# Fitting a minibinder to a DUF218 domain-containing protein

The surface covered by this binder combines a helical face with neighbouring loops, mixing hydrophobic and charged side chains. It belongs to a DUF218 domain-containing protein from unclassified Gammaproteobacteria, and the 71-residue minibinder meets it with its second and third helices. All structures and outcomes here are model predictions, and none has been tested by experiment.

Target sequence: MTQDLFDALVILGGSSTRQSETLIGIADAAAQTFQQGLTPSIITTGCCHHTFDIFPGRTEAQCLRDLLMARDVPSGNIFTEERSADLLGRCHFSQQEILIPCAWYHLLVLCPGALSQELRSGIEALFTSDFSLQWLDSDVAISEAQRLDLADISQGMLPKNQNKPRIEPRRVTAKGAPSD

Starting binder: SSQEQLERFRELVERYAAAGAIEDPEERDRVQRELVDQAEGVIERYRNEMSPEQKKQLAKLIERLMRLIDQ

Here is the predicted structure of the unmutated complex.
């Protein structure tokens, strides 16, 4: 008998490039949560903008998926949101493309960094009232991009494209062999 | 076969590590980027044909490559 089971764990952040230890720490925490039986599904988020110097043809969401699979999370239990370039996008696209279609409203949330209650409340406001969110604590450092997103939320600023989060495709700068 | 592609991926990771000894930074970056492109190609084309055990082994190799890239 499973009690207090959540529908999914949503990972709302990761490292930018050159911080594989941050992504690894997030994957460790998420895999441990899955292994404890608290959630049957994990949603990874983030486009290729954050993996430019690591895997230029792969998204942050894909990289987190790989790290989770290395920790024995089956691929069928991992869902990837690969379009978002910022925190608003992570919340928006995960809701629209995965959470709402699956009817997953009781969520665990993992966001790197030590978040104040005010910041947590700001992120919660990015979800509709149908959602119930519980936070996992994290000691994992946040990226500079995530820090800027949190600063916008803390100041009460609304992103300009609330319905269409900004997406910047990864630009490949080839020094001899451009790829398309 | 999928087992052959898994072993190819392992070789690509080893070649990435060895390429770190290239003295010219521009040549090193070019070689390493090409190796990553090939590794991404293996994932894209062949992972769906792999057994669950092979997928787990591939995921561990992917993590090793990520660590090498980040140093």
């Amino acid at each position: 008998m499973t009690q207090d089971l959540f529908d999914a764990l949503v990972i709302l952040g990761g490292s930018s490039t050159r911080q594989s230890e941050t992504l690894i720490g997030i994957a460790d925490a998420a895999a441990q949560t899955f292994q404890q039986g608290l959630t049957p599904s994990i949603i990874t988020t983030g486009c290729c903008h954050h993996t430019f110097d690591i895997f230029p043809g792969r998204t942050e969401a894909q990289c987190l998926r790989d790290l989770l699979m290395a920790r024995d999370v089956p691929s069928g239990n991992i869902f990837t949101e690969e379009r978002s370039a910022d925190l608003l996008g992570r919340c928006h696209f995960s809701q629209q493309e995965i959470l709402i279609p699956c009817a997953w409203y009781h969520l665990l949330v993992l966001c790197p960094g030590a978040l104040s209650q005010e910041l947590r409340s700001g992120i919660e406001a990015l979800f509709t009232s149908d959602f119930s969110l519980q936070w996992l604590d994290s000691d994992v450092a946040i990226s500079e991009a995530q820090r800027l997103d949190l600063a916008d939320i803390s100041q009460g600023m609304l992103p300009k494209n609330q319905n269409k989060p900004r997406i910047e495709p990864r630009r490949v700068t080839a020094k001899g062999a451009p790829s398309d | 076969s999928s087992q052959e592609q898994l072993e190819r991926f392992r070789e690509l990771v080893e070649r990435y590590a060895a390429a770190g000894a290239i003295e010219d930074p521009e040549e090193r970056d070019r070689v390493q980027r090409e190796l990553v492109d090939q590794a991404e190609g293996v994932i894209e084309r062949y992972r769906n044909e792999m057994s669950p055990e092979q997928k787990k082994q591939l995921a561990k190799l992917i993590e090793r490559l990520m660590r090498l890239i980040d140093q």

Each variant carries one substitution in the binder and is compared with the parent, the best design so far.

## 1. Asp70Glu

Problem: What happens when Asp70, near the end of helix 3, grows by one carbon?

Solution: Asp70Glu is predicted to be damaging. Both residues hydrogen-bond to target Ser20, but glutamate trades a bond to the backbone of target Gln19 for one to that of Glu21. This brings two negative charges together, which may explain the setback.

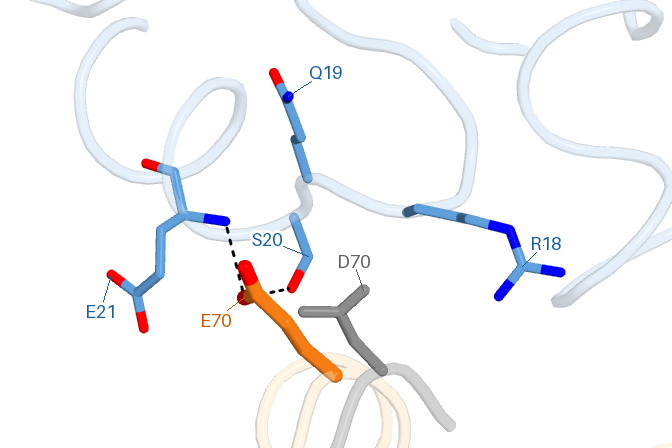
Asp70Glu beside target Gln19, Ser20 and Glu21, with the old side chain gray, the new one orange and target residues blue. Dashes in these pictures mark polar contacts in a single prediction; only those that persist from model to model count as bonds in the text.

## 2. Val36Phe

Problem: How does an aromatic ring fare in place of Val36 in helix 2?

Solution: The prediction for Val36Phe is severely damaging. Valine rests against target Phe55, whereas the variant cannot be placed reliably on the target. The ring probably needs more room than this site offers.

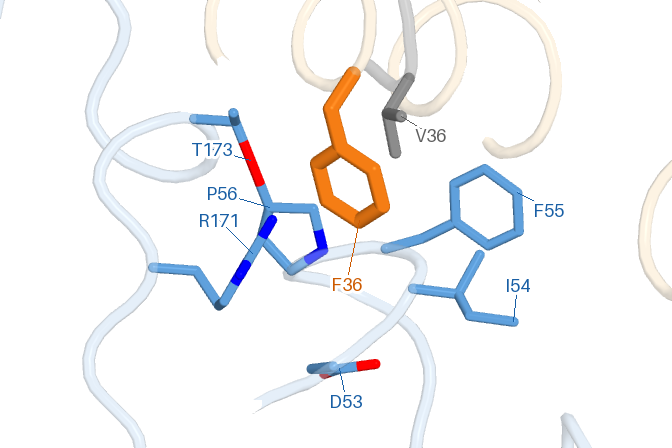
Val36Phe with target Asp53, Ile54, Phe55 and Pro56.

## 3. Leu65Ala

Problem: What follows from trimming Leu65 in helix 3 to alanine?

Solution: Leu65Ala is also predicted to be highly damaging. Leucine is another partner of target Phe55, and without it the binding arrangement becomes uncertain. A lone methyl group likely leaves a gap beside the ring.

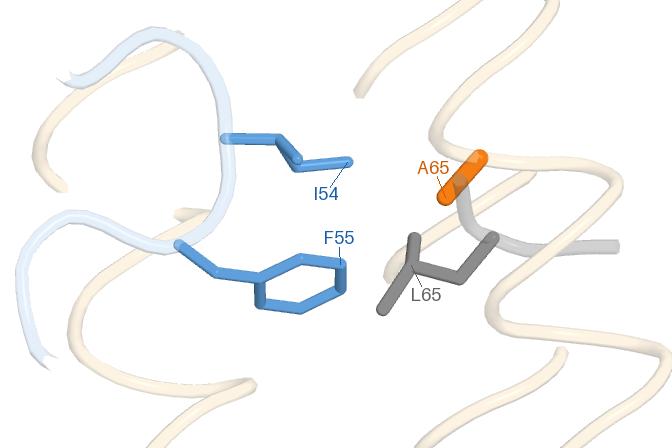
Leu65Ala with target Ile54 and Phe55.

## 4. Lys55Phe

Problem: What is the effect of exchanging Lys55, early in helix 3, for phenylalanine?

Solution: Lys55Phe is predicted to be very damaging. Lysine lies against target Met69, and the new ring touches both Met69 and Asp66. However, binder Ala59 loses target Met69 and binder Ile62 loses target Asp66, suggesting that the ring disturbs its neighbours' fit.

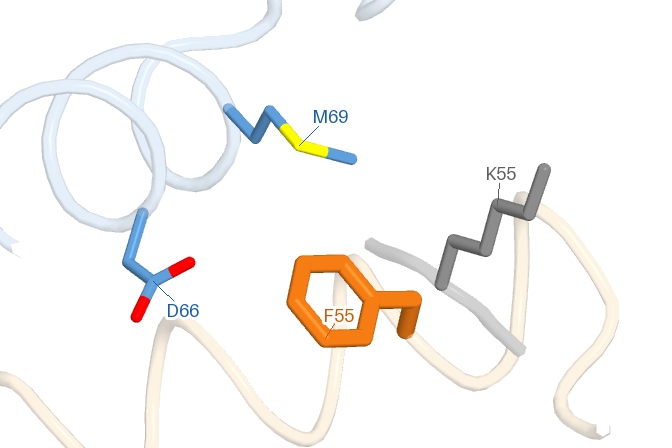
Lys55Phe with target Asp66 and Met69.

## 5. Glu40Trp

Problem: How does the design respond to tryptophan at Glu40 in helix 2?

Solution: Modelling marks Glu40Trp as strongly damaging. Glutamate lies along target Phe55, Gly57 and Arg58 and hydrogen-bonds to the Gly57 backbone. With tryptophan, no dependable complex emerges, perhaps because the indole crowds this loop.

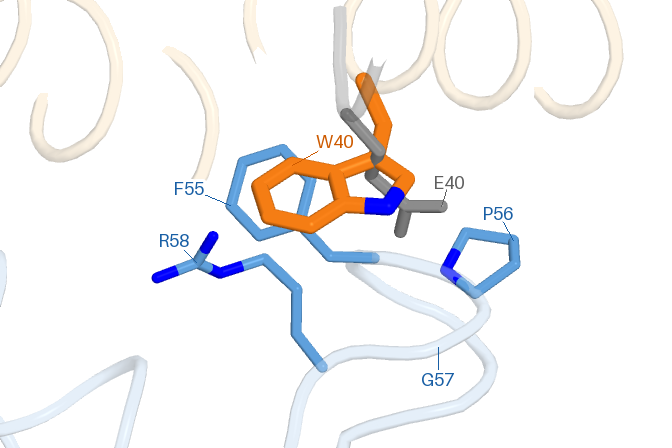
Glu40Trp with the target loop from Phe55 to Arg58.

## 6. Met66Phe

Problem: What does phenylalanine do in place of Met66 in helix 3?

Solution: Met66Phe is predicted to be very damaging. Methionine nestles among target Ile54, Phe55 and Leu67. The ring keeps the latter two and reaches target Phe52 and Cys63, but gives up Ile54. A flexible chain may follow this hydrophobic surface better than a rigid ring.

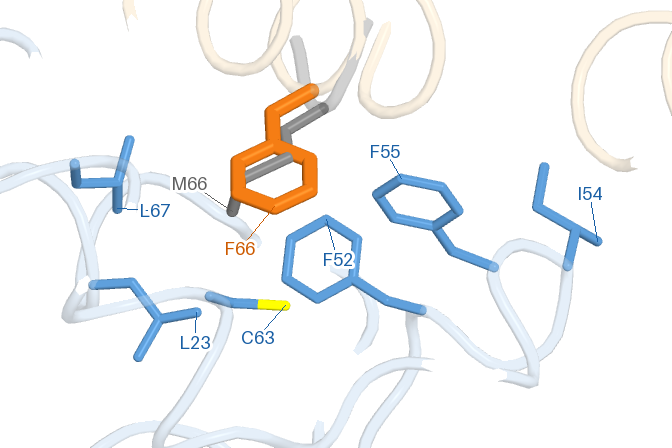
Met66Phe with target Phe52, Ile54, Phe55, Cys63 and Leu67.

## 7. Gln57Glu

Problem: What comes of giving Gln57 in helix 3 a negative charge?

Solution: A damaging effect is predicted for Gln57Glu. Neither residue makes lasting contact with the target, and binder Glu63 even gains a contact with target Ile24. The contacts do not explain this result.

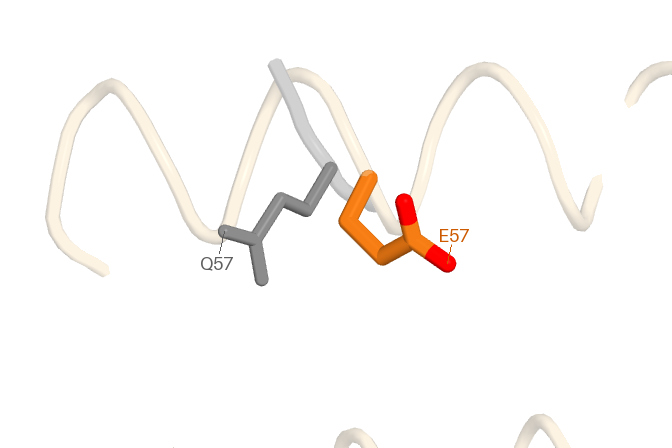
Gln57Glu, with no target residue near enough to draw.

## 8. Arg33Thr

Problem: How does the shorter, neutral threonine compare with Arg33 in helix 2?

Solution: Arg33Thr is predicted to be tolerated, with no clear gain, so the parent stays. Arginine only grazes target Pro56, and threonine has no persistent partner. Little seems to depend on that glancing contact.

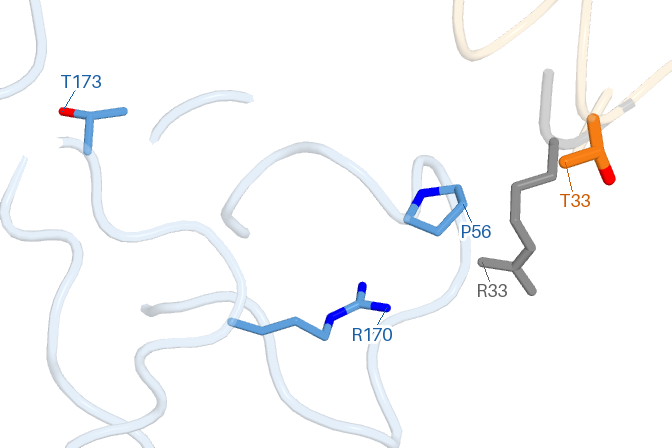
Arg33Thr with target Pro56, Arg170 and Thr173.

## 9. Glu63Lys

Problem: What results from reversing the charge of Glu63 in helix 3?

Solution: Glu63Lys is predicted to be severely damaging. Glutamate leans on target Leu67 and forms a salt bridge with target Arg71, while the variant's placement is uncertain. Lysine would turn that attraction into repulsion, a plausible cause.

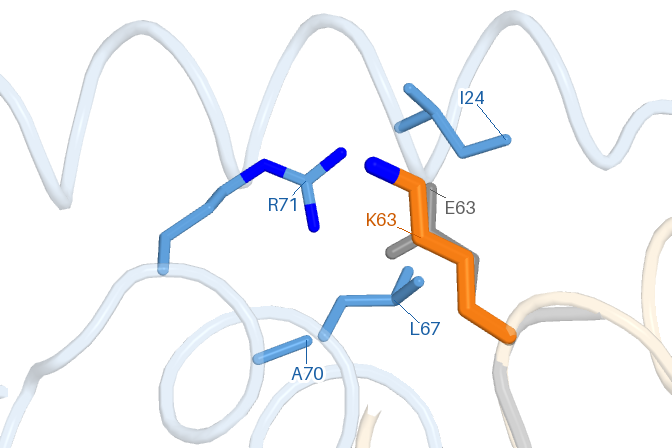
Glu63Lys overlaid on the parent's pose, with target Ile24, Leu67, Ala70 and Arg71.

## 10. Glu40Asn

Problem: How does asparagine fare at Glu40 in helix 2?

Solution: Glu40Asn is predicted to be advantageous, and this variant becomes the parent. Glutamate's contacts with target Phe55, Gly57 and Arg58 give way to a hydrogen bond to the backbone of target Pro56. Binder Ile69 gains contact with target Phe55 and Pro56, and binder Lys56 with target Asp72. Together with the tryptophan result, this suggests that a compact polar residue lets the binder settle against the loop.

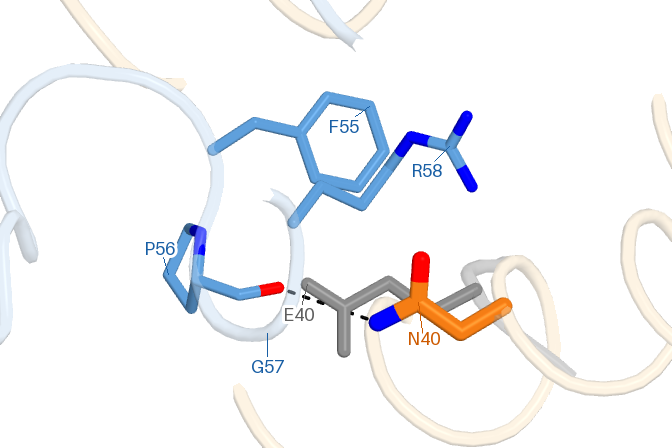
Glu40Asn with target Phe55, Pro56, Gly57 and Arg58.

## 11. Arg47Asp

Problem: What happens when Arg47 in helix 2 becomes aspartate?

Solution: The model finds Arg47Asp damaging. Arginine sits near the like charges of target Arg58 and Arg65, but forms a salt bridge with target Asp66. Aspartate engages none of them steadily. Binder Asn40 gains target Phe55, while binder Ile69 loses target Pro56. The bridge appears to be worth more than relief from repulsion.

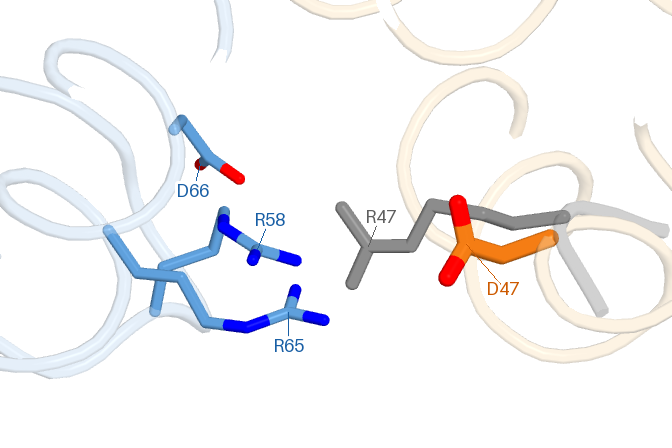
Arg47Asp with target Arg58, Arg65 and Asp66.

## 12. Ile69Val

Problem: What is the effect of removing one carbon from Ile69, late in helix 3?

Solution: Ile69Val is predicted to be highly damaging. Isoleucine covers target Phe55 and Pro56, whereas valine touches only target Ile54. Binder Met66 shifts from target Cys63 toward Ser20, and binder Lys56 loses some contact with target Asp72. The extra carbon may help seat the whole helix.

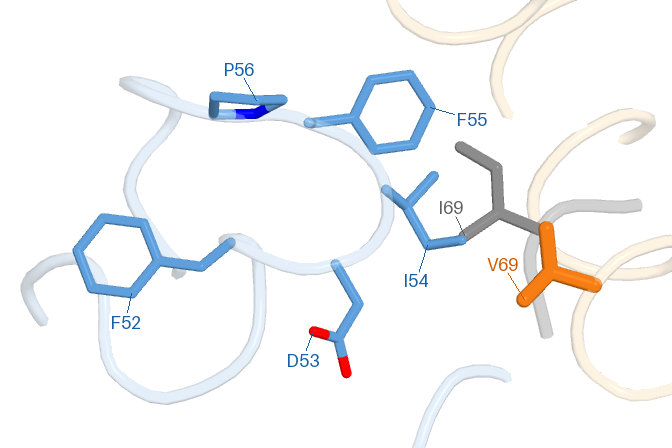
Ile69Val with target Ile54, Phe55 and Pro56.

## 13. Pro52Glu

Problem: What follows when glutamate replaces Pro52 at the start of helix 3?

Solution: An advantageous effect is predicted for Pro52Glu, which joins Glu40Asn in the new parent. Proline has no lasting target contact. Glutamate rests on target Pro74 and hydrogen-bonds to both the backbone and side chain of target Ser75, and binder Lys55 now bonds to that serine too. The longer polar side chain probably helps by extending the interface.

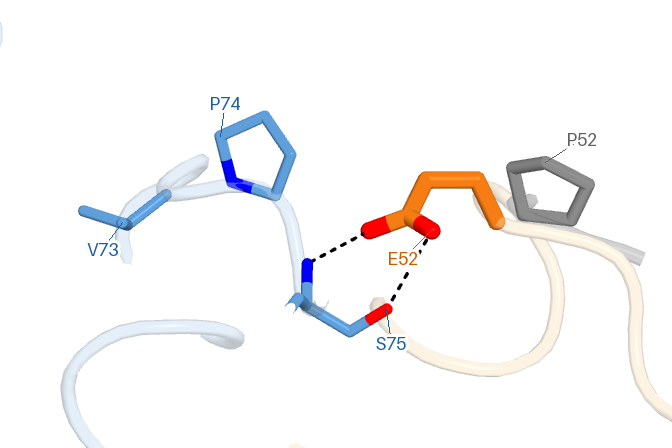
Pro52Glu with target Val73, Pro74 and Ser75.

## 14. Lys55Ile

Problem: How does isoleucine compare with Lys55 in helix 3?

Solution: Lys55Ile is predicted to be strongly damaging. A hydrogen bond to target Ser75 gives way to contact with target Met69, while binder Lys56 and Ile69 lose packing against target Asp72 and Pro56, respectively. Phenylalanine fared poorly here before that bond existed, so the position may more generally suit a flexible, charged side chain.

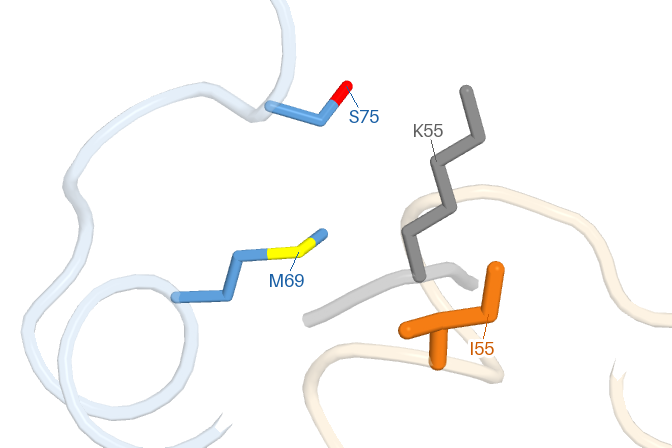
Lys55Ile with target Met69 and Ser75.

## 15. Lys56Arg

Problem: What does exchanging Lys56 in helix 3 for arginine do?

Solution: Lys56Arg is predicted to be tolerated, but is not carried forward. Either residue lies against target Asp72 and forms a salt bridge with it, which likely explains the tie. Binder Lys55 loses its bond to target Ser75, and binder Arg67 its bridge to target Glu21, without evident net cost.

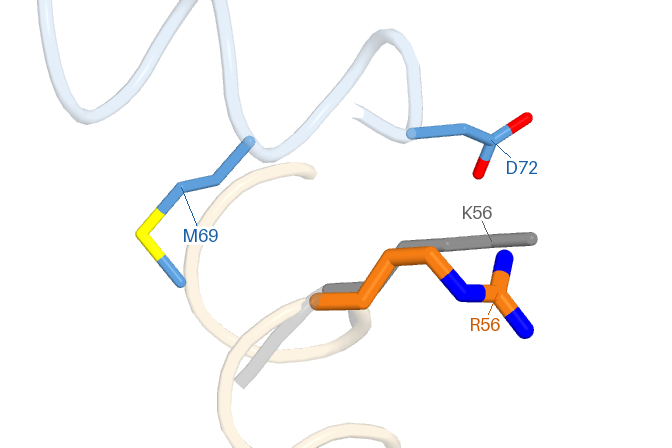
Lys56Arg with target Met69 and Asp72.

## The resulting design

The best design carries Glu40Asn and Pro52Glu. It is predicted to be far better than the start, with a confidently modelled interface.

Final binder: SSQEQLERFRELVERYAAAGAIEDPEERDRVQRELVDQANGVIERYRNEMSEEQKKQLAKLIERLMRLIDQ

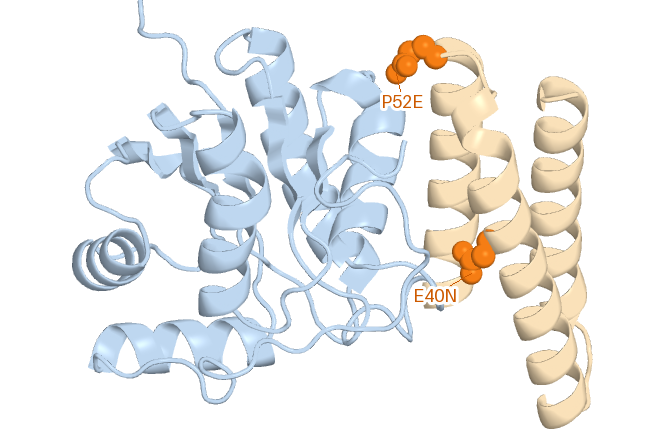
The final complex, with the target pale blue, the binder pale orange and the substituted side chains as orange spheres.

## What this target wants

The predictions favor closely fitted hydrophobic side chains around target Phe55, supplied by binder Val36, Ile62, Leu65, Met66 and Ile69. Size matters in both directions: they disfavor phenylalanine at binder positions 36 and 66, and smaller residues at 65 and 69.

Around that centre, they favor polar groups of the right reach: binder Asn40 for the backbone of target Pro56, binder Glu52 and Lys55 for target Ser75, and binder Asp70 for target Ser20. They also favor pairing binder Arg47 with target Asp66, binder Glu63 with target Arg71, and lysine or arginine at binder position 56 with target Asp72.

In the binder, the models advise against reversing the charge at 47 or 63, placing tryptophan at 40, using phenylalanine or isoleucine at 55, and introducing glutamate at 57 or 70.